The starting design is a 72-residue minibinder with three helices, set against a coenzyme Q-binding protein COQ10 START domain-containing protein. Every structure and binding outcome here is a computed prediction, with no measured affinity behind it.

Target sequence: MPTHAEKRFIAHTPEQMFNLVAAVDLYPEFLPWCTGAIIRYRDKELLLADLKVGFGPFKEVFGSRVELYKSENKIIVTYDRGPLKYLSNQWLFIPDPKGCIIDFFVDFEFKSRIMQKAMGLVFNEAVQKMVSAFVKRADFCYSENYKKIQK

Starting binder: KKKKKLSEKELNQLFTVIYILIYILGDKASEDFAEELKDIIIEEVGDDHENVEEILKEIKRMFRRFRRRRRR

Computed backbone of the complex, before any changes:
């Protein structure tokens, strides 16, 4: 039921942002709640991925189906398995003379009423902060300082 | 209303999701979020006070662990 949509400018190319979001196996490097990522299947247009999340004795796996529309700079994510009823998430990277505009949409529900009500308390803020984590990652990866350190 | 206890599996999923939200939201959400969660848990589970107290104790532990965190 709750949905989040936002548009945000970033000073990186649409291709840079597409590649960053599509690199699901690298998510544990910058999403502190993500302890692992397994790519179960990959080709040019599709990823099936499991994200391991948790801390200590509490862990869960979020399985997702990731459709890659590289020519459109678009990524669509749907749910495969885990604690959700469904997930509908879209990333679109719109070209801009100075970089791109991130056009982000997400809609999901938990199977559990308790978790759904808890998420409803903080939904927009939690999603905004998650998008901000990707923005910070992009700034780290594509800054002049990063070029000096690595690939 | 029928009384039901949360299973260990349901508790694990609940705590995992709460953990993710705490880390995403940071300090801003930690205490206000915990209080509102208590109200939701009492409303939805409310048939077993011992079970509710155990859940709330674990949530409190999660917030303590979060407050000890360093930038990582």
């Amino acid at each position: 039921m709750p949905t989040h949509a936002e548009k945000r400018f970033i000073a990186h190319t649409p291709e840079q942002m597409f590649n960053l979001v599509a690199a699901v196996d690298l998510y544990p490097e910058f999403l502190p709640w993500c302890t692992g990522a397994i790519i179960r299947y990959r080709d040019k247009e599709l990823l099936l991925a499991d994200l391991k999340v948790g801390f200590g004795p509490f862990k869960e796996v979020f399985g997702s189906r990731v459709e890659l529309y590289k020519s459109e700079n678009k990524i669509i994510v749907t749910y495969d398995r885990g604690p959700l009823k469904y997930l509908s998430n879209q990333w679109l990277f719109i070209p801009d003379p100075k970089g791109c505009i991130i056009d982000f949409f997400v809609d999901f529900e938990f199977k559990s009423r308790i978790m759904q009500k808890a998420m409803g308390l903080v939904f927009n803020e939690a999603v905004q902060k998650m998008v901000s984590a990707f923005v910070k990652r992009a700034d780290f990866c594509y800054s002049e300082n990063y070029k000096k350190i690595q690939k | 209303k029928k009384k039901k206890k949360l299973s260990e599996k349901e508790l694990n999923q609940l705590f995992t999701v709460i953990y993710i939200l705490i880390y995403i939201l940071g300090d801003k959400a930690s205490e206000d979020f915990a209080e509102e969660l208590k109200d939701i848990i009492i409303e939805e589970v409310g048939d077993d006070h011992e079970n509710v107290e155990e859940i709330l104790k674990e949530i409190k532990r999660m917030f303590r662990r979060f407050r000890r965190r360093r930038r990582r």

The binder's first helix lies between the target's strand residues around Val53 to Glu60 and its helical stretch from Arg113 to Lys129, reaching the loop at Pro32 and Trp33. The second helix runs along that helical stretch, and the third touches target Phe55 and Phe58. Substitutions are always in the binder, and each trial is compared with the baseline, the best design so far.

Trial 1 puts phenylalanine in place of Leu14 and threonine in place of Tyr19. After these substitutions, predicted affinity is lower. In the baseline, Leu14 rests on target Ile114, while Tyr19 covers target Trp33, Gly54 and Phe55. Threonine is probably too short to replace that ring, but the variant has no reliable placement and either change could be responsible.

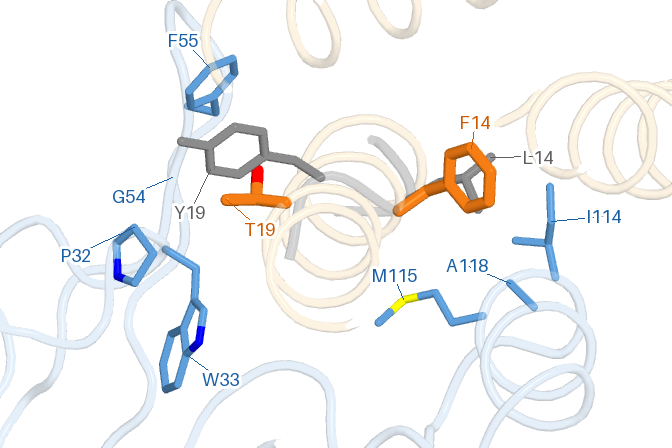
Positions 14 (Leu to Phe) and 19 (Tyr to Thr) near target Trp33, Phe55 and Ile114, with old side chains gray, new ones orange and target residues blue. The close-ups each come from a single predicted structure, whose polar contacts are dashed; the text follows the consensus of the predictions, so the two can differ.

Trial 2 tries histidine in place of Asn12. The variant's computed affinity seems lower than the baseline's. Asn12 hydrogen bonds to the backbone of target Lys59, which a bulkier ring may struggle to do, though the new complex is too uncertain to show this.

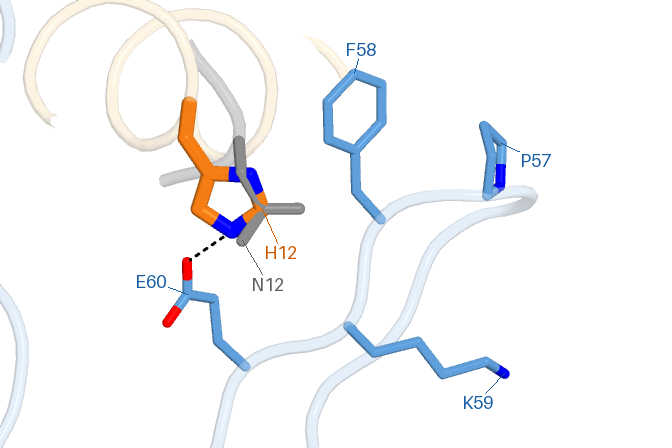
Histidine in place of Asn12, beside target Phe58, Lys59 and Glu60.

In trial 3, once isoleucine is in place of Thr16, the modelled interaction is strengthened. Threonine touches target Val53 and Glu60; isoleucine keeps both and adds Gly54, Phe58 and Lys59. Both side chains branch at the beta carbon, but the larger, wholly nonpolar one seems to cover these strands better. The gain comes despite small losses elsewhere, including the hydrogen bond from binder Leu25's backbone to target Lys129. Ile16 joins the baseline.

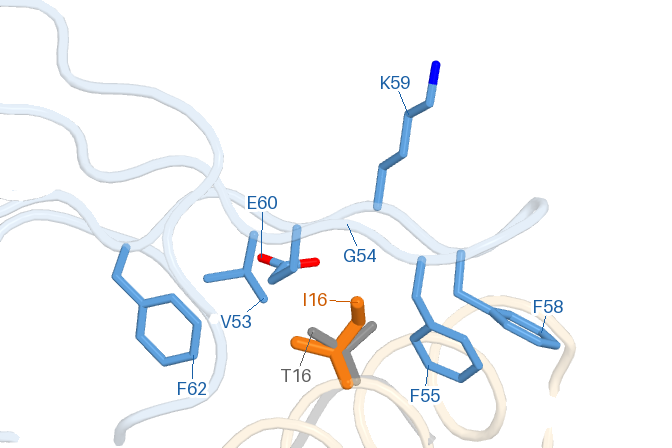
Isoleucine in place of Thr16, among target Val53, Gly54, Phe58, Lys59 and Glu60.

Trial 4 has isoleucine in place of Tyr19 and leucine in place of Met62. With these, engagement is expected to be badly impaired, and no dependable binding mode emerges. Both original residues touch target Phe55, and Tyr19 also meets Trp33 and Val53, so the pair may strip the cover from one aromatic patch.

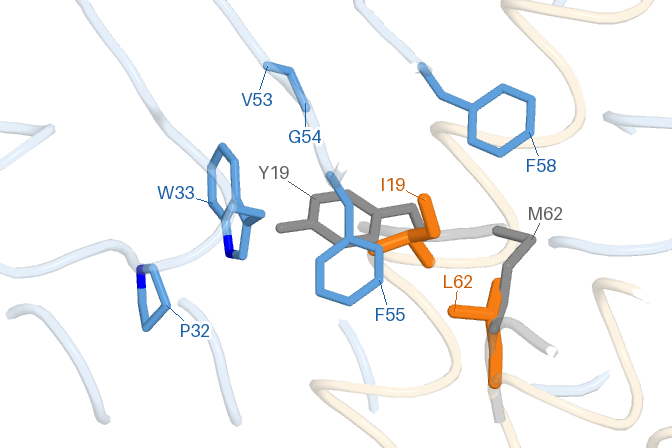
Positions 19 (Tyr to Ile) and 62 (Met to Leu), with target Trp33, Val53 and Phe55.

Trial 5 uses threonine in place of Leu21 and glutamate in place of Leu25. Predicted affinity is much lower, and the binder's position becomes uncertain. Leu21 normally sits on target Met119 and Val122, and Leu25 on Val122, Glu125 and Ala126. Polar groups likely suit this greasy surface poorly, and target Glu125 could repel the new glutamate.

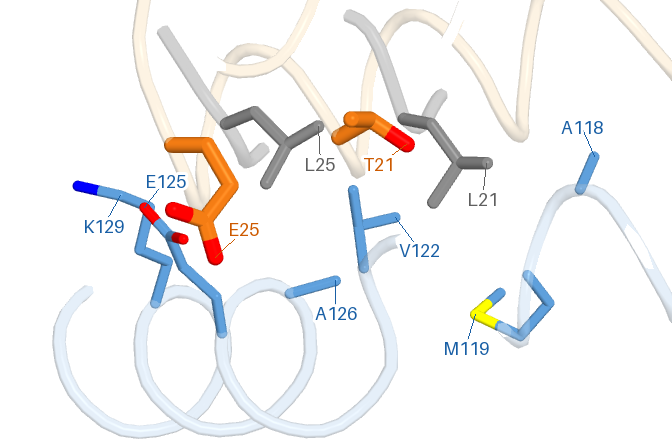
Thr21 and Glu25 in place of leucines, overlaid on the baseline pose near target Met119, Val122 and Glu125.

Trial 6, with threonine in place of Asn12, appears to have lower computed affinity than the baseline. Threonine still touches target Phe58 but loses the hydrogen bond to the Lys59 backbone, perhaps because its hydroxyl lacks the amide's reach. Binder Leu25 recovers its bond to target Lys129, apparently without making up the difference.

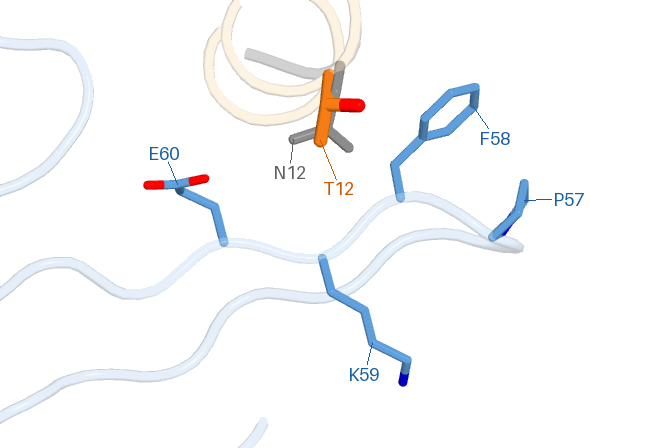
Threonine in place of Asn12, next to target Phe58 and Lys59.

Trial 7 brings leucine in place of Tyr19 and isoleucine in place of Glu36. Once both are made, the modelled interaction is severely undermined. Tyr19's ring had lain against target Trp33, Val53 and Phe55, and Glu36 against Leu121. Losing the ring is a plausible cause, but without a trustworthy complex the two effects cannot be separated.

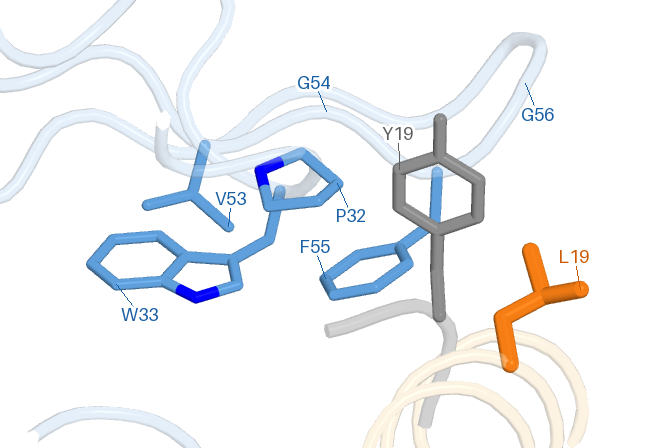
Leucine in place of Tyr19, near target Trp33, Val53 and Phe55.

In trial 8 the binder takes on valine in place of both Ile20 and Ile40, and its predicted engagement is enhanced. Val20 keeps target Trp33 and Val53 but leaves Phe62; Val40 keeps Lys117 and Leu121 but leaves Ile114. Meanwhile binder Leu25 regains its bond to target Lys129, Glu44 settles against target Lys117, and Lys28 leaves target Glu125. Trimming a carbon at each site may let the helices seat better, though neither change is tested alone. Both valines carry forward.

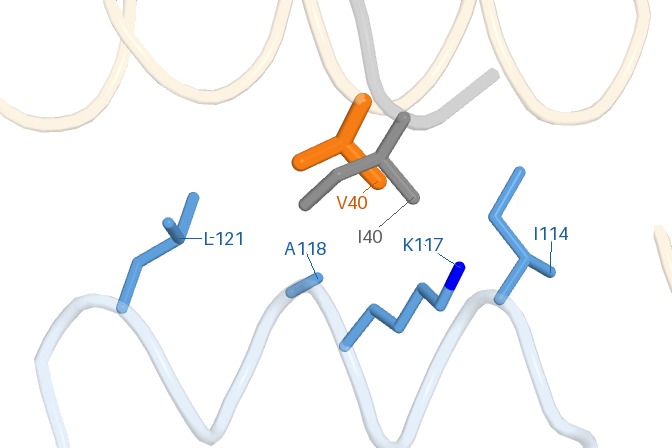
Valine in place of Ile40, facing target Ile114, Lys117 and Leu121.

Trial 9 puts leucine in place of both Phe15 and Val17, after which predicted affinity is higher. The partners stay the same: target Phe58 for position 15, and Phe110 and Met115 for position 17. Neighbouring binder residues even shed contacts with target Val53 and Phe62, so the contacts do not explain the gain, although leucine's preference for helices could help. Both leucines enter the baseline.

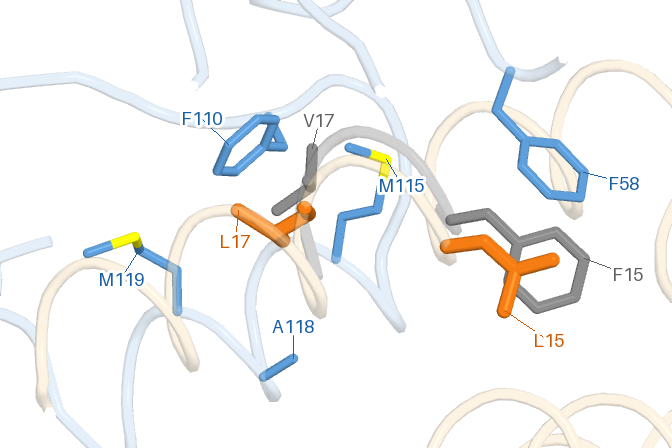
Leucines in place of Phe15 and Val17, with target Phe58, Phe110 and Met115.

Trial 10 combines glutamine in place of Leu25 with tryptophan in place of Glu43. Computed affinity looks far lower than the baseline's, with no settled binding mode. The pair removes a nonpolar side chain from target Val122 and Ala126, and also Glu43's salt bridge to target Lys117. Either loss could matter.

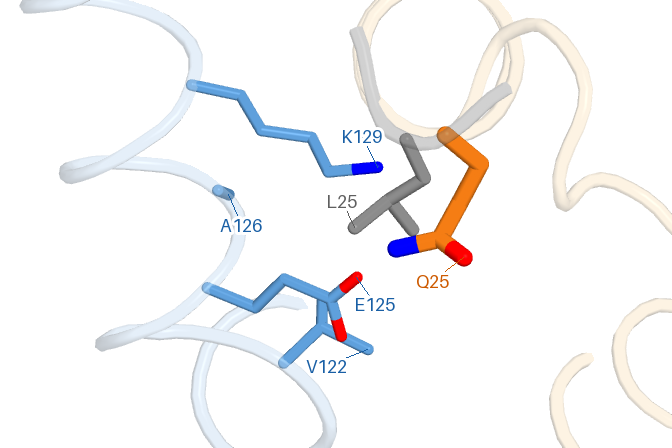
Glutamine in place of Leu25, overlaid on the baseline pose by target Val122, Glu125, Ala126 and Lys129.

In trial 11, once leucine is in place of Phe33, the modelled interaction is sharply weakened and the docking becomes unreliable. Phe33 lies on target Leu121 and Val122. Since leucine is also hydrophobic, the ring's size and shape seem to matter, either for covering the target or for bracing the binder's own helices.

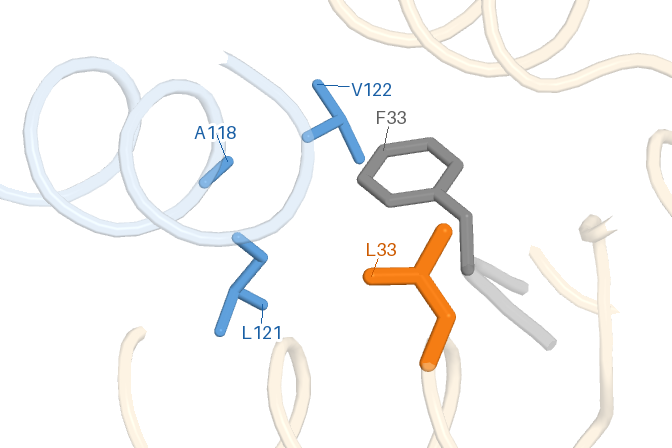
Leucine in place of Phe33, opposite target Ala118, Leu121 and Val122.

Trial 12 pairs histidine in place of Asn12 with aspartate in place of Lys28, and engagement is expected to be impaired. Lys28 has no steady partner in the baseline, whereas Asp28 forms a salt bridge with target Lys129. His12 stays on target Phe58 but lacks the bond to the Lys59 backbone. The new charge pair may simply be too little to offset that loss.

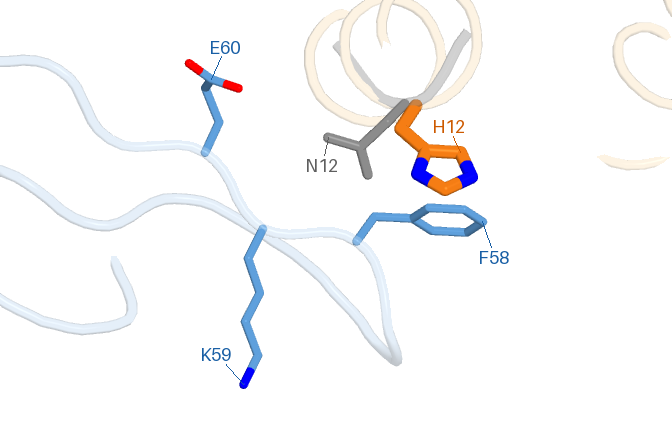
Histidine in place of Asn12, alongside target Phe58, Lys59 and Glu60.

Trial 13 has histidine in place of Asn12 and isoleucine in place of Leu21. Afterwards, predicted affinity is much lower, and the binder cannot be placed with confidence. The drop exceeds those in the earlier His12 trials, hinting that isoleucine's branching fits target Met119 and Val122 less well than leucine's, though it is not tested alone.

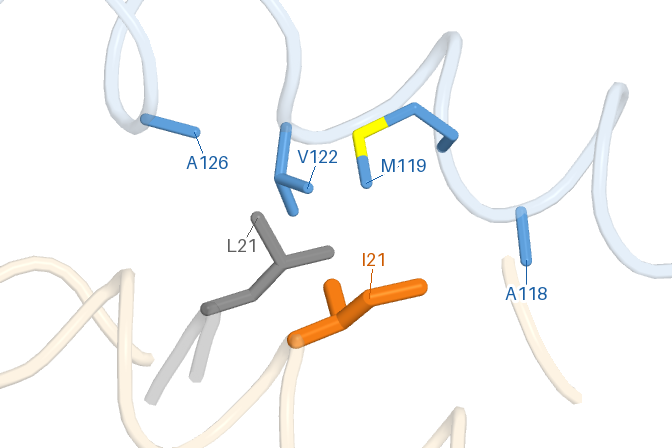
Isoleucine in place of Leu21, near target Met119 and Val122.

Trial 14 tries tyrosine in place of Val40, and the variant's computed affinity seems far below the baseline's. Valine sits against target Leu121, while the tyrosine variant finds no convincing fit. A large ring probably crowds the gap between the binder's second helix and the target's helix.

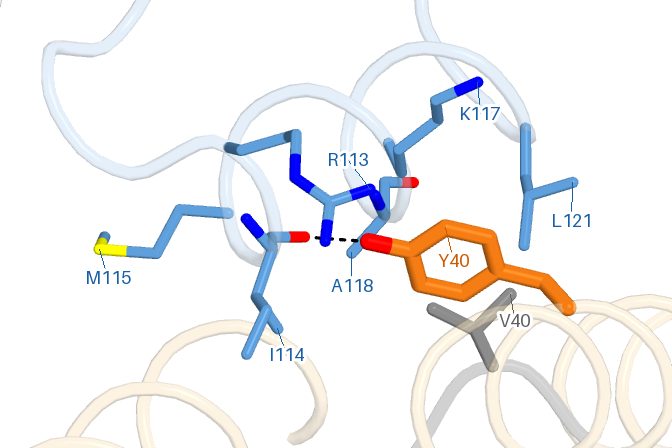
Tyrosine in place of Val40, facing target Lys117, Ala118 and Leu121.

Trial 15 uses valine in place of Tyr19 and alanine in place of Leu25. With both made, the modelled interaction is greatly undermined and its geometry is unclear. Shortening these side chains presumably uncovers target Phe55 at one site and Val122 and Ala126 at the other.

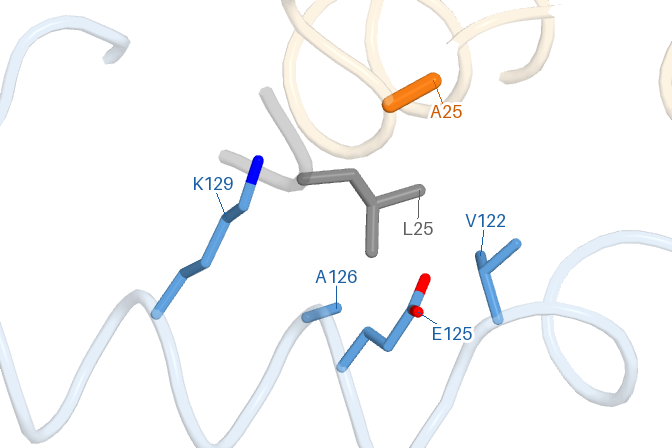
Alanine in place of Leu25, with target Val122, Glu125, Ala126 and Lys129.

In trial 16 the binder takes on phenylalanine in place of Leu17 and glycine in place of Glu43, and predicted engagement is impaired. Phe17 keeps target Phe110 and Met115 and adds Ala118 and Met119, while binder Asp27 gains a salt bridge to target Lys129. However, glycine gives up the bridge to target Lys117, and the hydrogen bonds from binder Asn12 and Leu25 disappear. The ring may shift the first helix, or glycine may loosen the second.

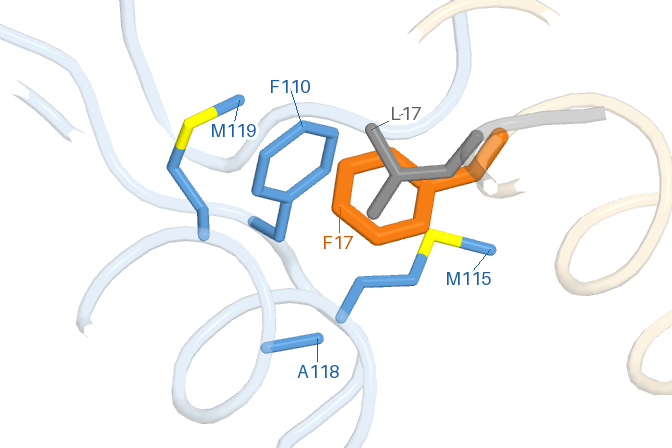
Phenylalanine in place of Leu17, among target Phe110, Met115, Ala118 and Met119.

Trial 17 puts phenylalanine in place of Tyr19. After this substitution, predicted affinity is much lower, with no credible docked arrangement. Only the hydroxyl is removed, so an aromatic ring alone is apparently insufficient. Tyr19 rests on target Phe55 without any evident hydrogen bond to the target, leaving the hydroxyl's role unexplained.

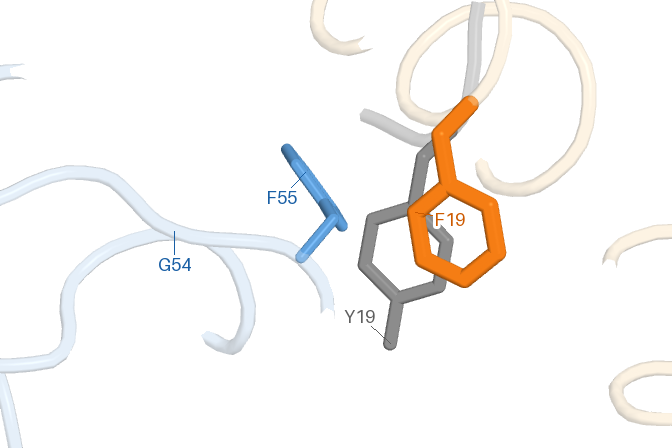
Phenylalanine in place of Tyr19, beside target Gly54 and Phe55.

Trial 18 has alanine in place of Asn12 and tryptophan in place of Leu21. Computed affinity appears far lower than the baseline's, and the complex is poorly defined. Alanine's side chain cannot hydrogen bond to target Lys59, and tryptophan may be too large for the spot on target Met119 and Val122.

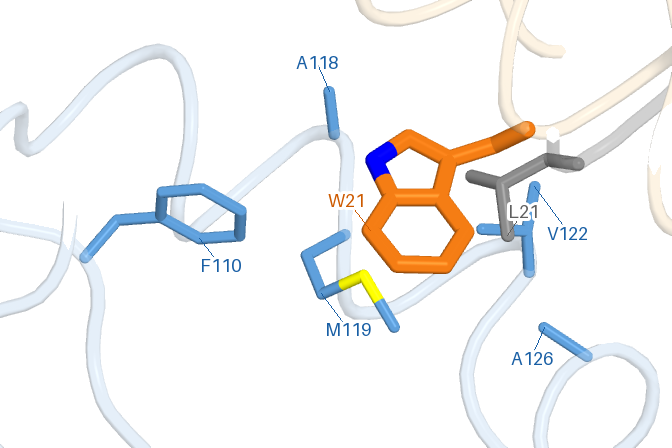
Tryptophan in place of Leu21, near target Phe110, Met119 and Val122.

The best design overall comes from trial 9, carrying Leu15, Ile16, Leu17, Val20 and Val40. It is predicted to bind far better than the starting design, with a confidently modelled interface.

Final binder: KKKKKLSEKELNQLLILIYVLIYILGDKASEDFAEELKDVIIEEVGDDHENVEEILKEIKRMFRRFRRRRRR

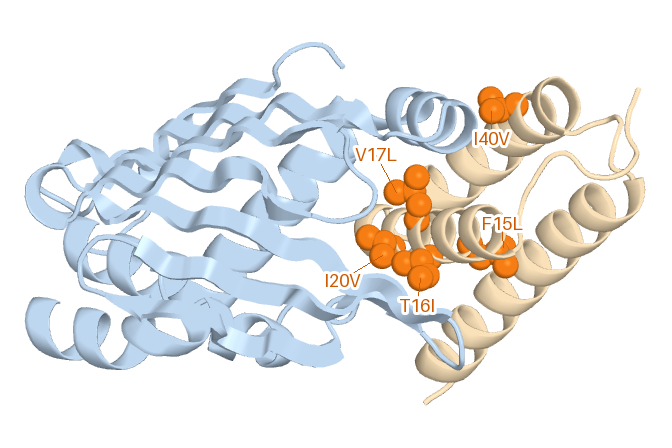
The final complex, with the target pale blue, the binder pale orange and side chains that differ from the start as orange spheres.

Against this target, the predictions favor closely sized nonpolar side chains along the binder's first helix. Isoleucine at 16 covers the target's strands, and is the only gain traced to a single substitution. Leucines at 15 and 17 meet target Phe58, Phe110 and Met115, valine at 20 meets Trp33, and leucines at 21 and 25 flank Val122. On the second helix, Phe33 and a compact Val40 cover target Leu121.

The predictions also favor asparagine at 12 for the target's Lys59 backbone and tyrosine specifically at 19, over target Phe55. The best design keeps Glu43 and Glu44 opposite target Lys117 and Arg113. The clearest things to avoid are replacing Asn12 or Tyr19, shrinking Phe33 and putting a large ring at 40. Changes to Leu21, Leu25 or Glu43 also look unfavorable, though they are only tried in pairs. Extra contacts or salt bridges do not by themselves guarantee better predicted binding.